Mutating an antibody Fv against a Massilia DUF4936 family protein

The target is a DUF4936 family protein from Massilia, possibly a single domain of it. All structures and binding outcomes here are computed rather than measured.

Target sequence: MFDLYVYYKVRDENADALEMYLRIMQAEVGAATGVYGEIRHRPESKDGLRTWMEIYPGAGEGFEAALKAAVQEAGILPLIEDARHAEVFVEPEPCA

Starting heavy-chain and light-chain variable domains: VH: EVKLVESGGGLVKPGGSLKLSCAASGFDIEGKRMSWVRQTPEKRLEWVVSISLMDKAYYLDSVKGRFTVSRDNARNILYLQMTSLRSEDTAMYFCARFTRNNVEDDPDANVWGAGTSVTVSS VL: DVLMTQTPLSLPVSLGDQASISCRSSQTLSYSGGYSFLDWFLQKPGQSPKLLIYKTSDRASGVPDRFSGSGSGTDFTLKISRVEAEDLGVYYCFQMGITSFTFGGGTKLEIK

Modelled complex:
């Protein structure tokens, strides 16, 4: 079990359309996998670009493949500037 | 060319079974939302079932437990197994793909087959 | 489940007329940014349904600008500014939920 963080740059003019489709995509992923995503972005943009973050807490095996398929199905890639950057986090090992 | 072709319809008595097939060409159905939609003799359109992410399926309440959607990704075929058929299941059954974001560069957004006819009659 | 109610059931027109079709949902279809997911399909005689409008007001590729969609919340309208013969058929509104989808009852656009 791990937390998945996905970030990328978004042009300001694409922000409203992206949020709409992204929230629907996350709802569909949640219904299929039980993992309900969250969305954050930085408070300020620079040169018309803003960093967005998707957060998927408690993901399991197969989640990244499911998310990749859902992203393609949602058609959101044209609304972001570059590639999606994914980072995996786990709980630290407990002390004995 | 993107195309959906249904088959397997026919005349069947109440309580009977049929299995519909939808052959897709021009795109792969794996991982994509695919749906069955029916049109009654009164020309009402009724969504029947969709299969989506991880083959999760969602059914119209009146068919739940009687109909089962599945797909064979290697053959690119969508199926609808119908059992315990009732007269109100009489309809033209369409295989359909539609998406929320219908951008021009997605050639498989919003594709319907021509349908296959199912008649449930004593 | 979301119920979709269309009016009128039959809409007789002369060619060149304006036409207006209403669709009401039993639940709000509004989402963030003020957008609502409400689609319109046209089924011409002997054909499968074809998408005209998605996301309430966005025209599908190849759809003439005489078709316009509007509305929010629970009330939606499809307008045709000048009806042409190729526009005749049955119009359906449609909503895509997460676990269920619903069509309206249909509106037949026909010549007086």
């Amino acid at each position: 079990m791990f937390d998945l963080y996905v970030y990328y740059k978004v042009r300001d003019e694409n922000a409203d359309a992206l949020e709409m489709y992204l929230r629907i995509m996350q709802a569909e992923v949640g219904a299929a996998t039980g993992v309900y995503g969250e969305i954050r972005h930085r408070p300020e943009s620079k040169d018309g670009l803003r960093t967005w973050m998707e957060i998927y807490p408690g993901a399991g095996e197969g989640f990244e493949a499911a998310l990749k398929a859902a992203v393609q199905e949602a058609g959101i890639l044209p609304l972001i500037e570059d590639a999606r950057h994914a980072e995996v986090f786990v709980e630290p090992e407990p002390c004995a | 060319e993107v195309k959906l072709v249904e088959s397997g319809g026919g005349l069947v008595k109440p309580g009977g079974s049929l299995k519909l097939s939808c052959a897709a060409s021009g795109f792969d159905i794996e991982g994509k939302r695919m749906s069955w939609v029916r049109q009654t003799p009164e020309k009402r359109l009724e969504w029947v079932v969709s299969i989506s992410l991880m083959d999760k399926a969602y059914y119209l309440d009146s068919v739940k437990g009687r109909f089962t959607v599945s797909r064979d990704n290697a053959r690119n075929i969508l199926y609808l197994q119908m059992t315990s058929l009732r007269s109100e299941d009489t309809a033209m059954y369409f295989c359909a793909r539609f998406t929320r974001n219908n951008v021009e560069d997605d050639p498989d957004a919003n594709v319907w087959g021509a349908g296959t006819s199912v008649t449930v009659s004593s | 489940d979301v119920l979709m109610t269309q009016t009128p059931l039959s809409l007789p027109v002369s060619l060149g007329d304006q036409a207006s079709i209403s669709c009401r949902s039993s639940q709000t279809l509004s989402y963030s940014g003020g957008y609502s997911f409400l689609d319109w399909f046209l089924q011409k005689p002997g054909q499968s349904p074809k998408l005209l409008i998605y996301k309430t007001s966005d025209r599908a590729s190849g759809v003439p600008d005489r078709f316009s969609g509007s509305g929010s919340g629970t009330d939606f309208t499809l307008k045709i500014s000048r009806v042409e013969a190729e526009d005749l058929g049955v119009y359906y509104c449609f909503q895509m939920g997460i676990t269920s989808f619903t069509f309206g009852g249909g509106t037949k656009l026909e010549i007086k």

Numbering runs sequentially along each chain, without an antibody scheme. The starting design sits across two helical stretches of the target. Heavy-chain R33 forms salt bridges with target E28 and E73, joined by heavy-chain R100 at the first and R97 at the second. Heavy-chain L53 rests against target V29, A32, A69 and A70, and heavy-chain N101 hydrogen-bonds to target Y21. Light-chain F37 covers target M20, Y21 and I24, while light-chain I98 lies against target A27 and E28. Each trial mutates the parent sequence, meaning the best design so far.

Trial 1. The heavy-chain K56R + light-chain Y35R variant looks, in prediction, like a far worse binder than the parent sequence. The original lysine lies against target A32 and the tyrosine against target M20, but the variant cannot be placed reliably on the target. Arginine may suit these nonpolar partners poorly, though neither mutation can be blamed alone.

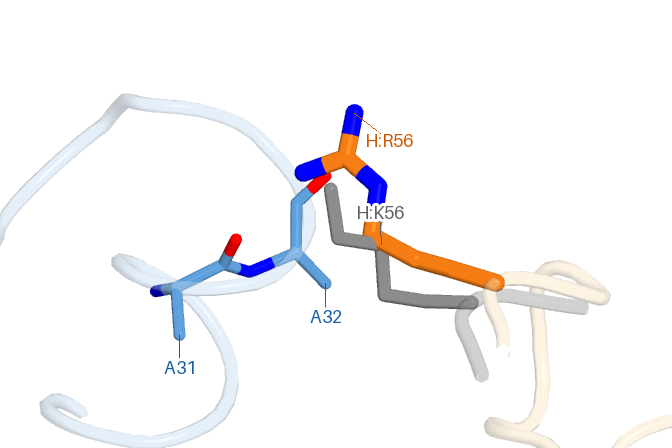
Heavy-chain K56R, overlaid on the parent pose near target A31 and A32, with the old side chain gray, the new one orange and target residues blue. The close-ups each come from a single predicted structure, whose polar contacts are dashed; only those that persist from model to model count as bonds in the text.

Trial 2. Predicted affinity after heavy-chain L53F + light-chain F37R stands below that of the parent sequence. The new phenylalanine keeps target V29 and A70 but trades A32 and A69 for E28 and E73. The arginine gives up target M20, Y21 and I24 and finds no lasting partner. Losing this hydrophobic packing is a plausible cost, although the heavy-chain mutation may also contribute.

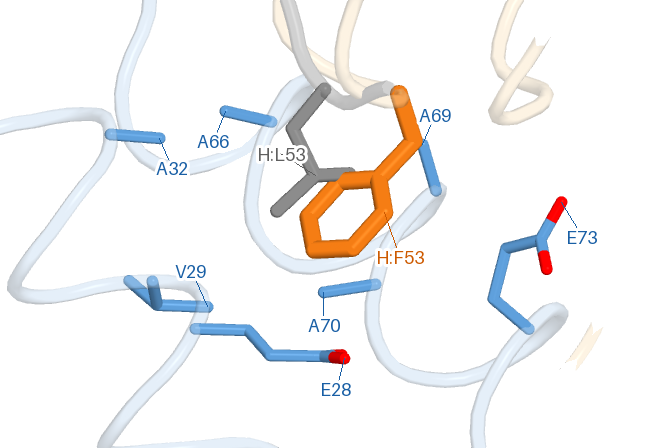
Heavy-chain L53F among target E28, V29, A32, A69, A70 and E73.

Trial 3. For this binder, heavy-chain D105E is predicted to be about binding-neutral. Both side chains only graze target P78, so lengthening this peripheral acid probably changes little. The parent sequence keeps its aspartate.

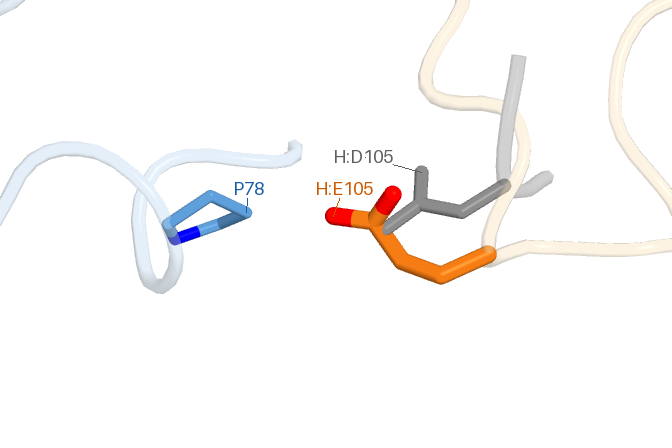
Heavy-chain D105E beside target P78.

Trial 4. The heavy-chain N102P+V103P variant is modelled as a better binder than the parent sequence. Neither position holds a lasting target contact before or after. Proline restricts the backbone, so the pair may act by shaping the third heavy-chain binding loop. Elsewhere, heavy-chain M54 gains target E28 and V29, and heavy-chain L53 leaves target A32 and reaches E73. Heavy-chain R97 loses its salt bridge, and heavy-chain N101 its hydrogen bond to target Y21. Both prolines are carried forward.

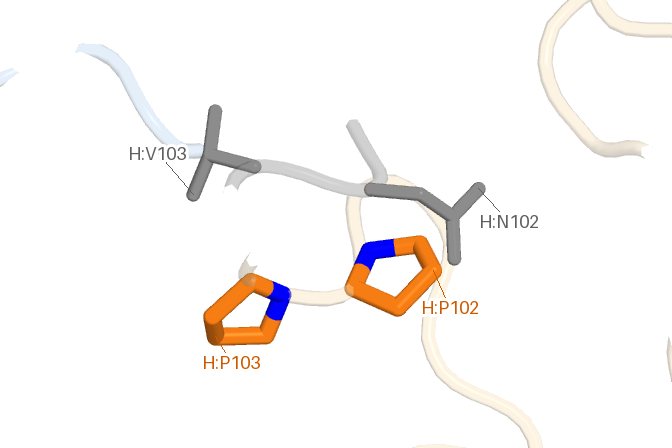
Heavy-chain N102P+V103P, with no target residue near enough to draw.

Trial 5. Computed affinity after heavy-chain Y58N + light-chain Y31H falls far below that of the parent sequence. The heavy-chain tyrosine only brushes target A31 and A32, while the light-chain tyrosine leans on target I24. Smaller, more polar residues may cover these nonpolar spots less well, but the variant yields no dependable pose in which to check.

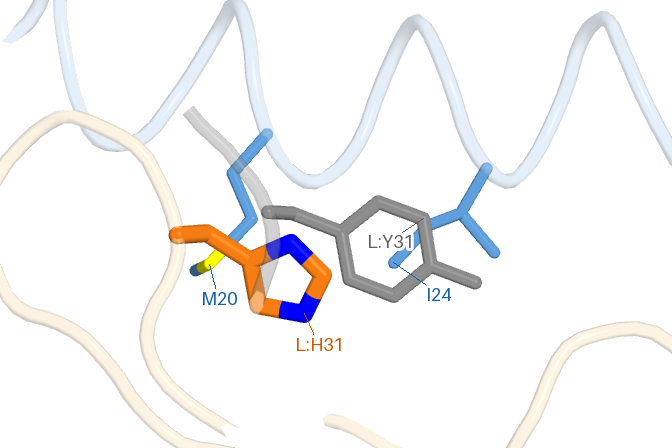
Light-chain Y31H near target M20 and I24.

Trial 6. Light-chain F37I is expected to leave binding about unchanged. Isoleucine keeps target M20 and I24 while losing Y21, which suggests that hydrophobic coverage matters more here than an aromatic ring. The mutation is not carried forward.

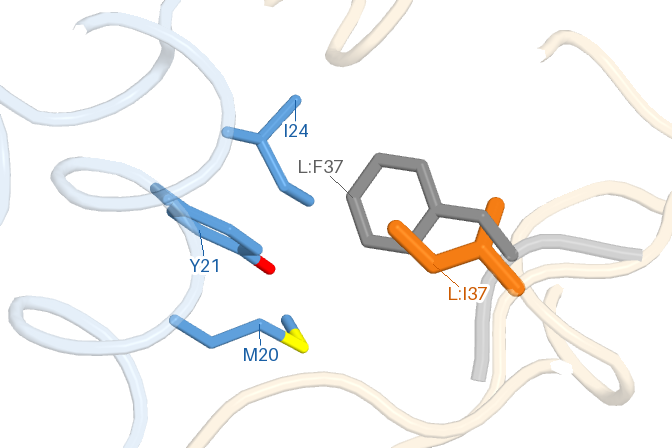
Light-chain F37I with target M20, Y21 and I24.

Trial 7. The heavy-chain L53Y + light-chain S36G variant looks like a far weaker predicted binder than the parent sequence. Tyrosine retains target A70 and E73, adds A69 and hydrogen-bonds to E28, while glycine loses the serine's faint touch on target M20. The salt bridge to target E73 passes from heavy-chain R33 to R97. These contacts do not explain so large a drop; the ring's bulk or a loosened light-chain loop might.

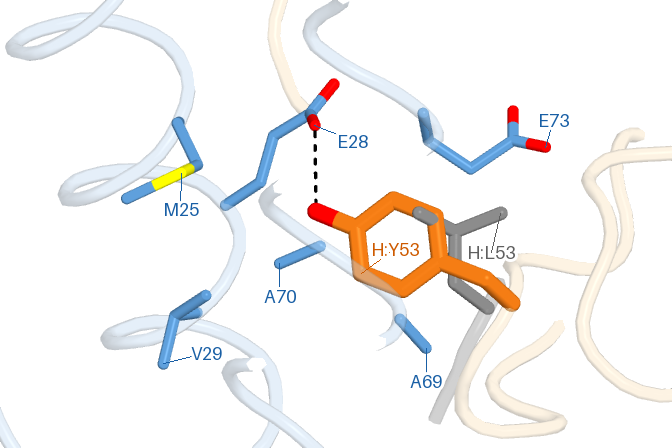
Heavy-chain L53Y among target M25, E28, V29, A69, A70 and E73.

Trial 8. Modelled affinity after light-chain G33K+K55S stands below that of the parent sequence. Where glycine hardly reaches target D16, the new lysine forms salt bridges with target D16 and E19. The serine preserves a hydrogen bond to target Y21 but loses the packing against it, and heavy-chain M54 leaves target E28 and V29. Exposed salt bridges compete with water and may not repay the lost packing.

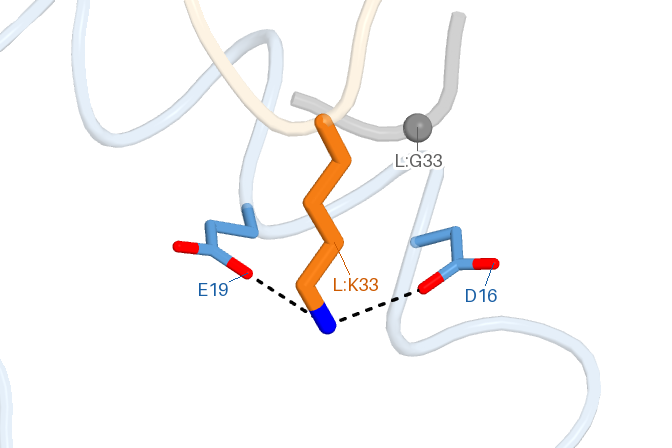
Light-chain G33K with target D16 and E19.

Trial 9. For this binder, heavy-chain L53Q is predicted to help binding. Glutamine keeps the leucine's contacts with target A70 and E73, adds A69 and hydrogen-bonds to E28. Heavy-chain K32 now touches target E73, whose salt bridge moves from heavy-chain R33 to R97. A flexible amide plausibly suits this acidic neighborhood, but tyrosine makes the same contacts in trial 7, so the hydrogen bond is no guarantee. The glutamine enters the parent sequence.

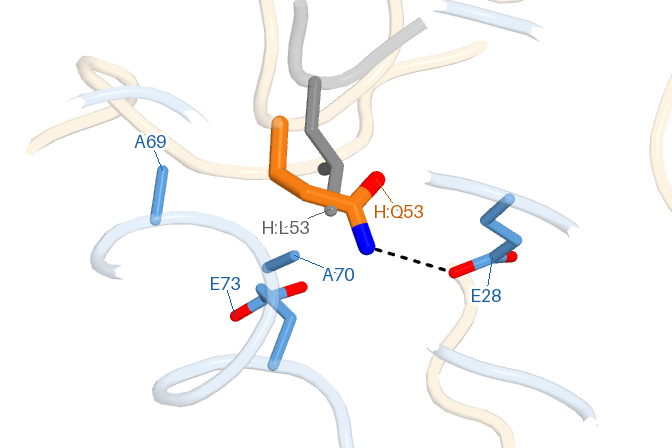
Heavy-chain L53Q with target E28, A69, A70 and E73.

Trial 10. The heavy-chain A109L variant is computed to be a worse binder than the parent sequence. Neither residue has a lasting target contact, yet heavy-chain K32 leaves target E73, heavy-chain N101 loses its hydrogen bond to target Y21, and light-chain Y35 leaves target D16. The larger side chain may shift the loops indirectly.

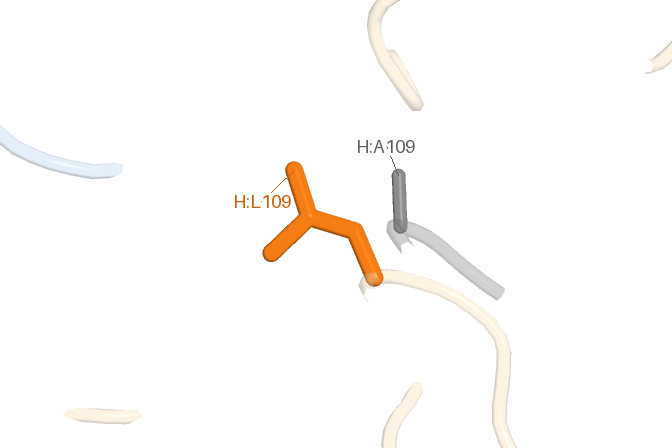
Heavy-chain A109L, with no target residue near enough to draw.

Trial 11. Expected affinity after light-chain I98N stands far below that of the parent sequence. Isoleucine lies against target A27 and E28, whereas the asparagine variant has no reliable placement. Since the two residues are broadly similar in size, this single mutation points to a need for nonpolar packing against the helix.

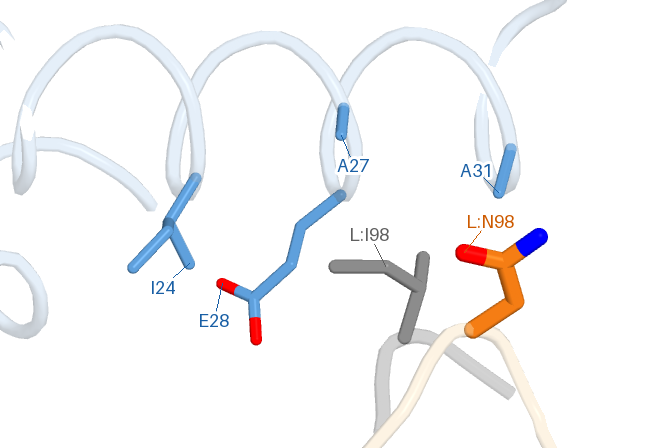
Light-chain I98N, overlaid on the parent pose near target I24, A27, E28 and A31.

Trial 12. Light-chain Y31D+F37Y is predicted to hinder binding severely. Aspartate loses the original tyrosine's contact with target I24, and the new tyrosine keeps only target I24, leaving M20 and Y21. Heavy-chain N101 also loses its hydrogen bond to target Y21. Both mutations bring polarity to a hydrophobic patch, a likely cost that cannot be divided between them.

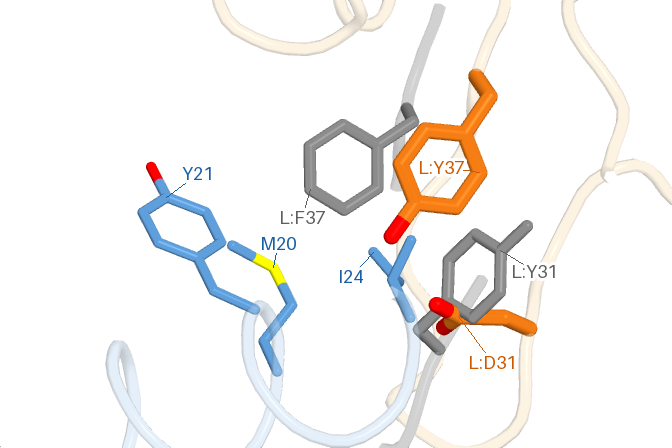
Light-chain Y31D+F37Y with target M20, Y21 and I24.

Trial 13. The heavy-chain K32N+N101G variant looks, as modelled, like a far worse binder than the parent sequence. The new asparagine loses the lysine's contact with target E73. Glycine gives up both packing and a hydrogen bond with target Y21, bonding instead to the backbone of target E73. Light-chain K55 also loses its hydrogen bond to target Y21. New contacts from heavy-chain R33 and Q53 to target E73 apparently fail to compensate, and either mutation could be responsible.

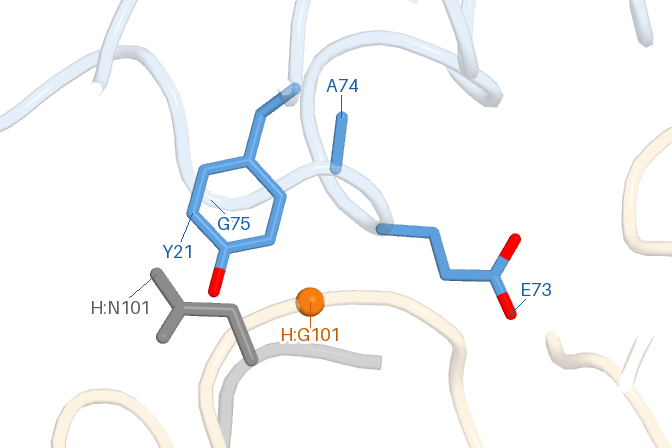
Heavy-chain N101G with target Y21, E73, A74 and G75.

Trial 14. Predicted affinity after heavy-chain Q53A+A109L stands above that of the parent sequence. Alanine keeps target A69 and E73 but loses A70 and the hydrogen bond to E28, while leucine still has no lasting target contact. Heavy-chain R33 regains its salt bridge and backbone hydrogen bond with target E73 as heavy-chain K32 withdraws, and light-chain S32 meets target R23. Because the leucine alone is unfavorable in trial 10, the alanine probably drives the gain, perhaps by leaving room for heavy-chain R33. Both mutations are carried forward.

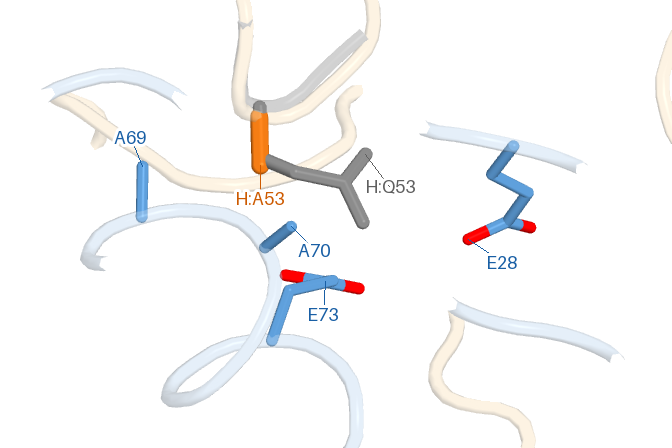
Heavy-chain Q53A with target E28, A69, A70 and E73.

Trial 15. For this binder, heavy-chain A53I + light-chain F37W is computed to hinder binding greatly. The alanine sits against target A69 and E73 and the phenylalanine against target M20, Y21 and I24. With both enlarged, no trustworthy pose emerges, so crowding at either site remains a guess.

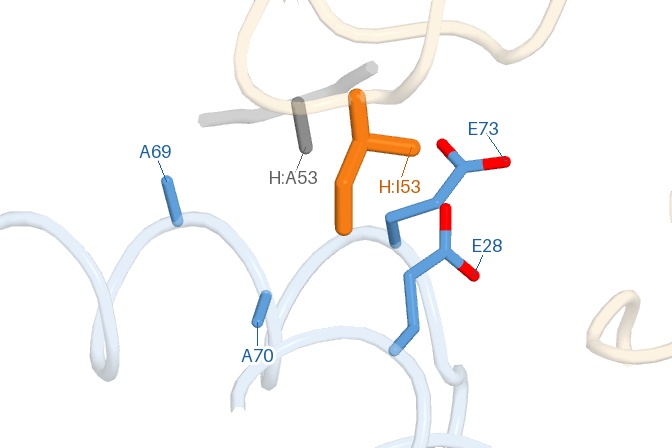
Heavy-chain A53I with target E28, A69, A70 and E73.

The best design comes from trial 14. Relative to the start, it carries heavy-chain L53A+N102P+V103P+A109L and an unchanged light chain. It is predicted to bind far better than the starting design, with a confidently modelled interface.

Final sequences: VH: EVKLVESGGGLVKPGGSLKLSCAASGFDIEGKRMSWVRQTPEKRLEWVVSISAMDKAYYLDSVKGRFTVSRDNARNILYLQMTSLRSEDTAMYFCARFTRNPPEDDPDLNVWGAGTSVTVSS VL: DVLMTQTPLSLPVSLGDQASISCRSSQTLSYSGGYSFLDWFLQKPGQSPKLLIYKTSDRASGVPDRFSGSGSGTDFTLKISRVEAEDLGVYYCFQMGITSFTFGGGTKLEIK

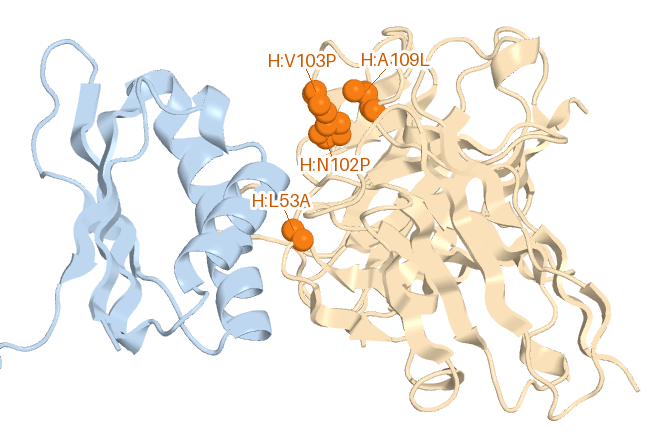
The whole final complex, with the target pale blue, the binder pale orange and side chains that differ from the start as orange spheres.

Against this target, the predictions favor positive charge facing target E28 and E73, supplied by heavy-chain R33, R97 and R100, although no trial mutates these arginines. They favor hydrophobic cover over target M20, Y21 and I24 from light-chain Y31, Y35 and F37, with isoleucine tolerated at the last, and nonpolar light-chain I98 against target A27 and E28. Heavy-chain position 53 does best with small alanine, then glutamine, beside the broad packing of heavy-chain M54. The favored designs also keep the heavy-chain N101 amide at target Y21, followed by two prolines. The predictions argue against a polar residue such as asparagine at light-chain 98. Less certainly, since the evidence comes from paired mutations, they discourage bulky or branched replacements at heavy-chain 53, charged or more polar groups over the hydrophobic patch, and trading packing for peripheral salt bridges.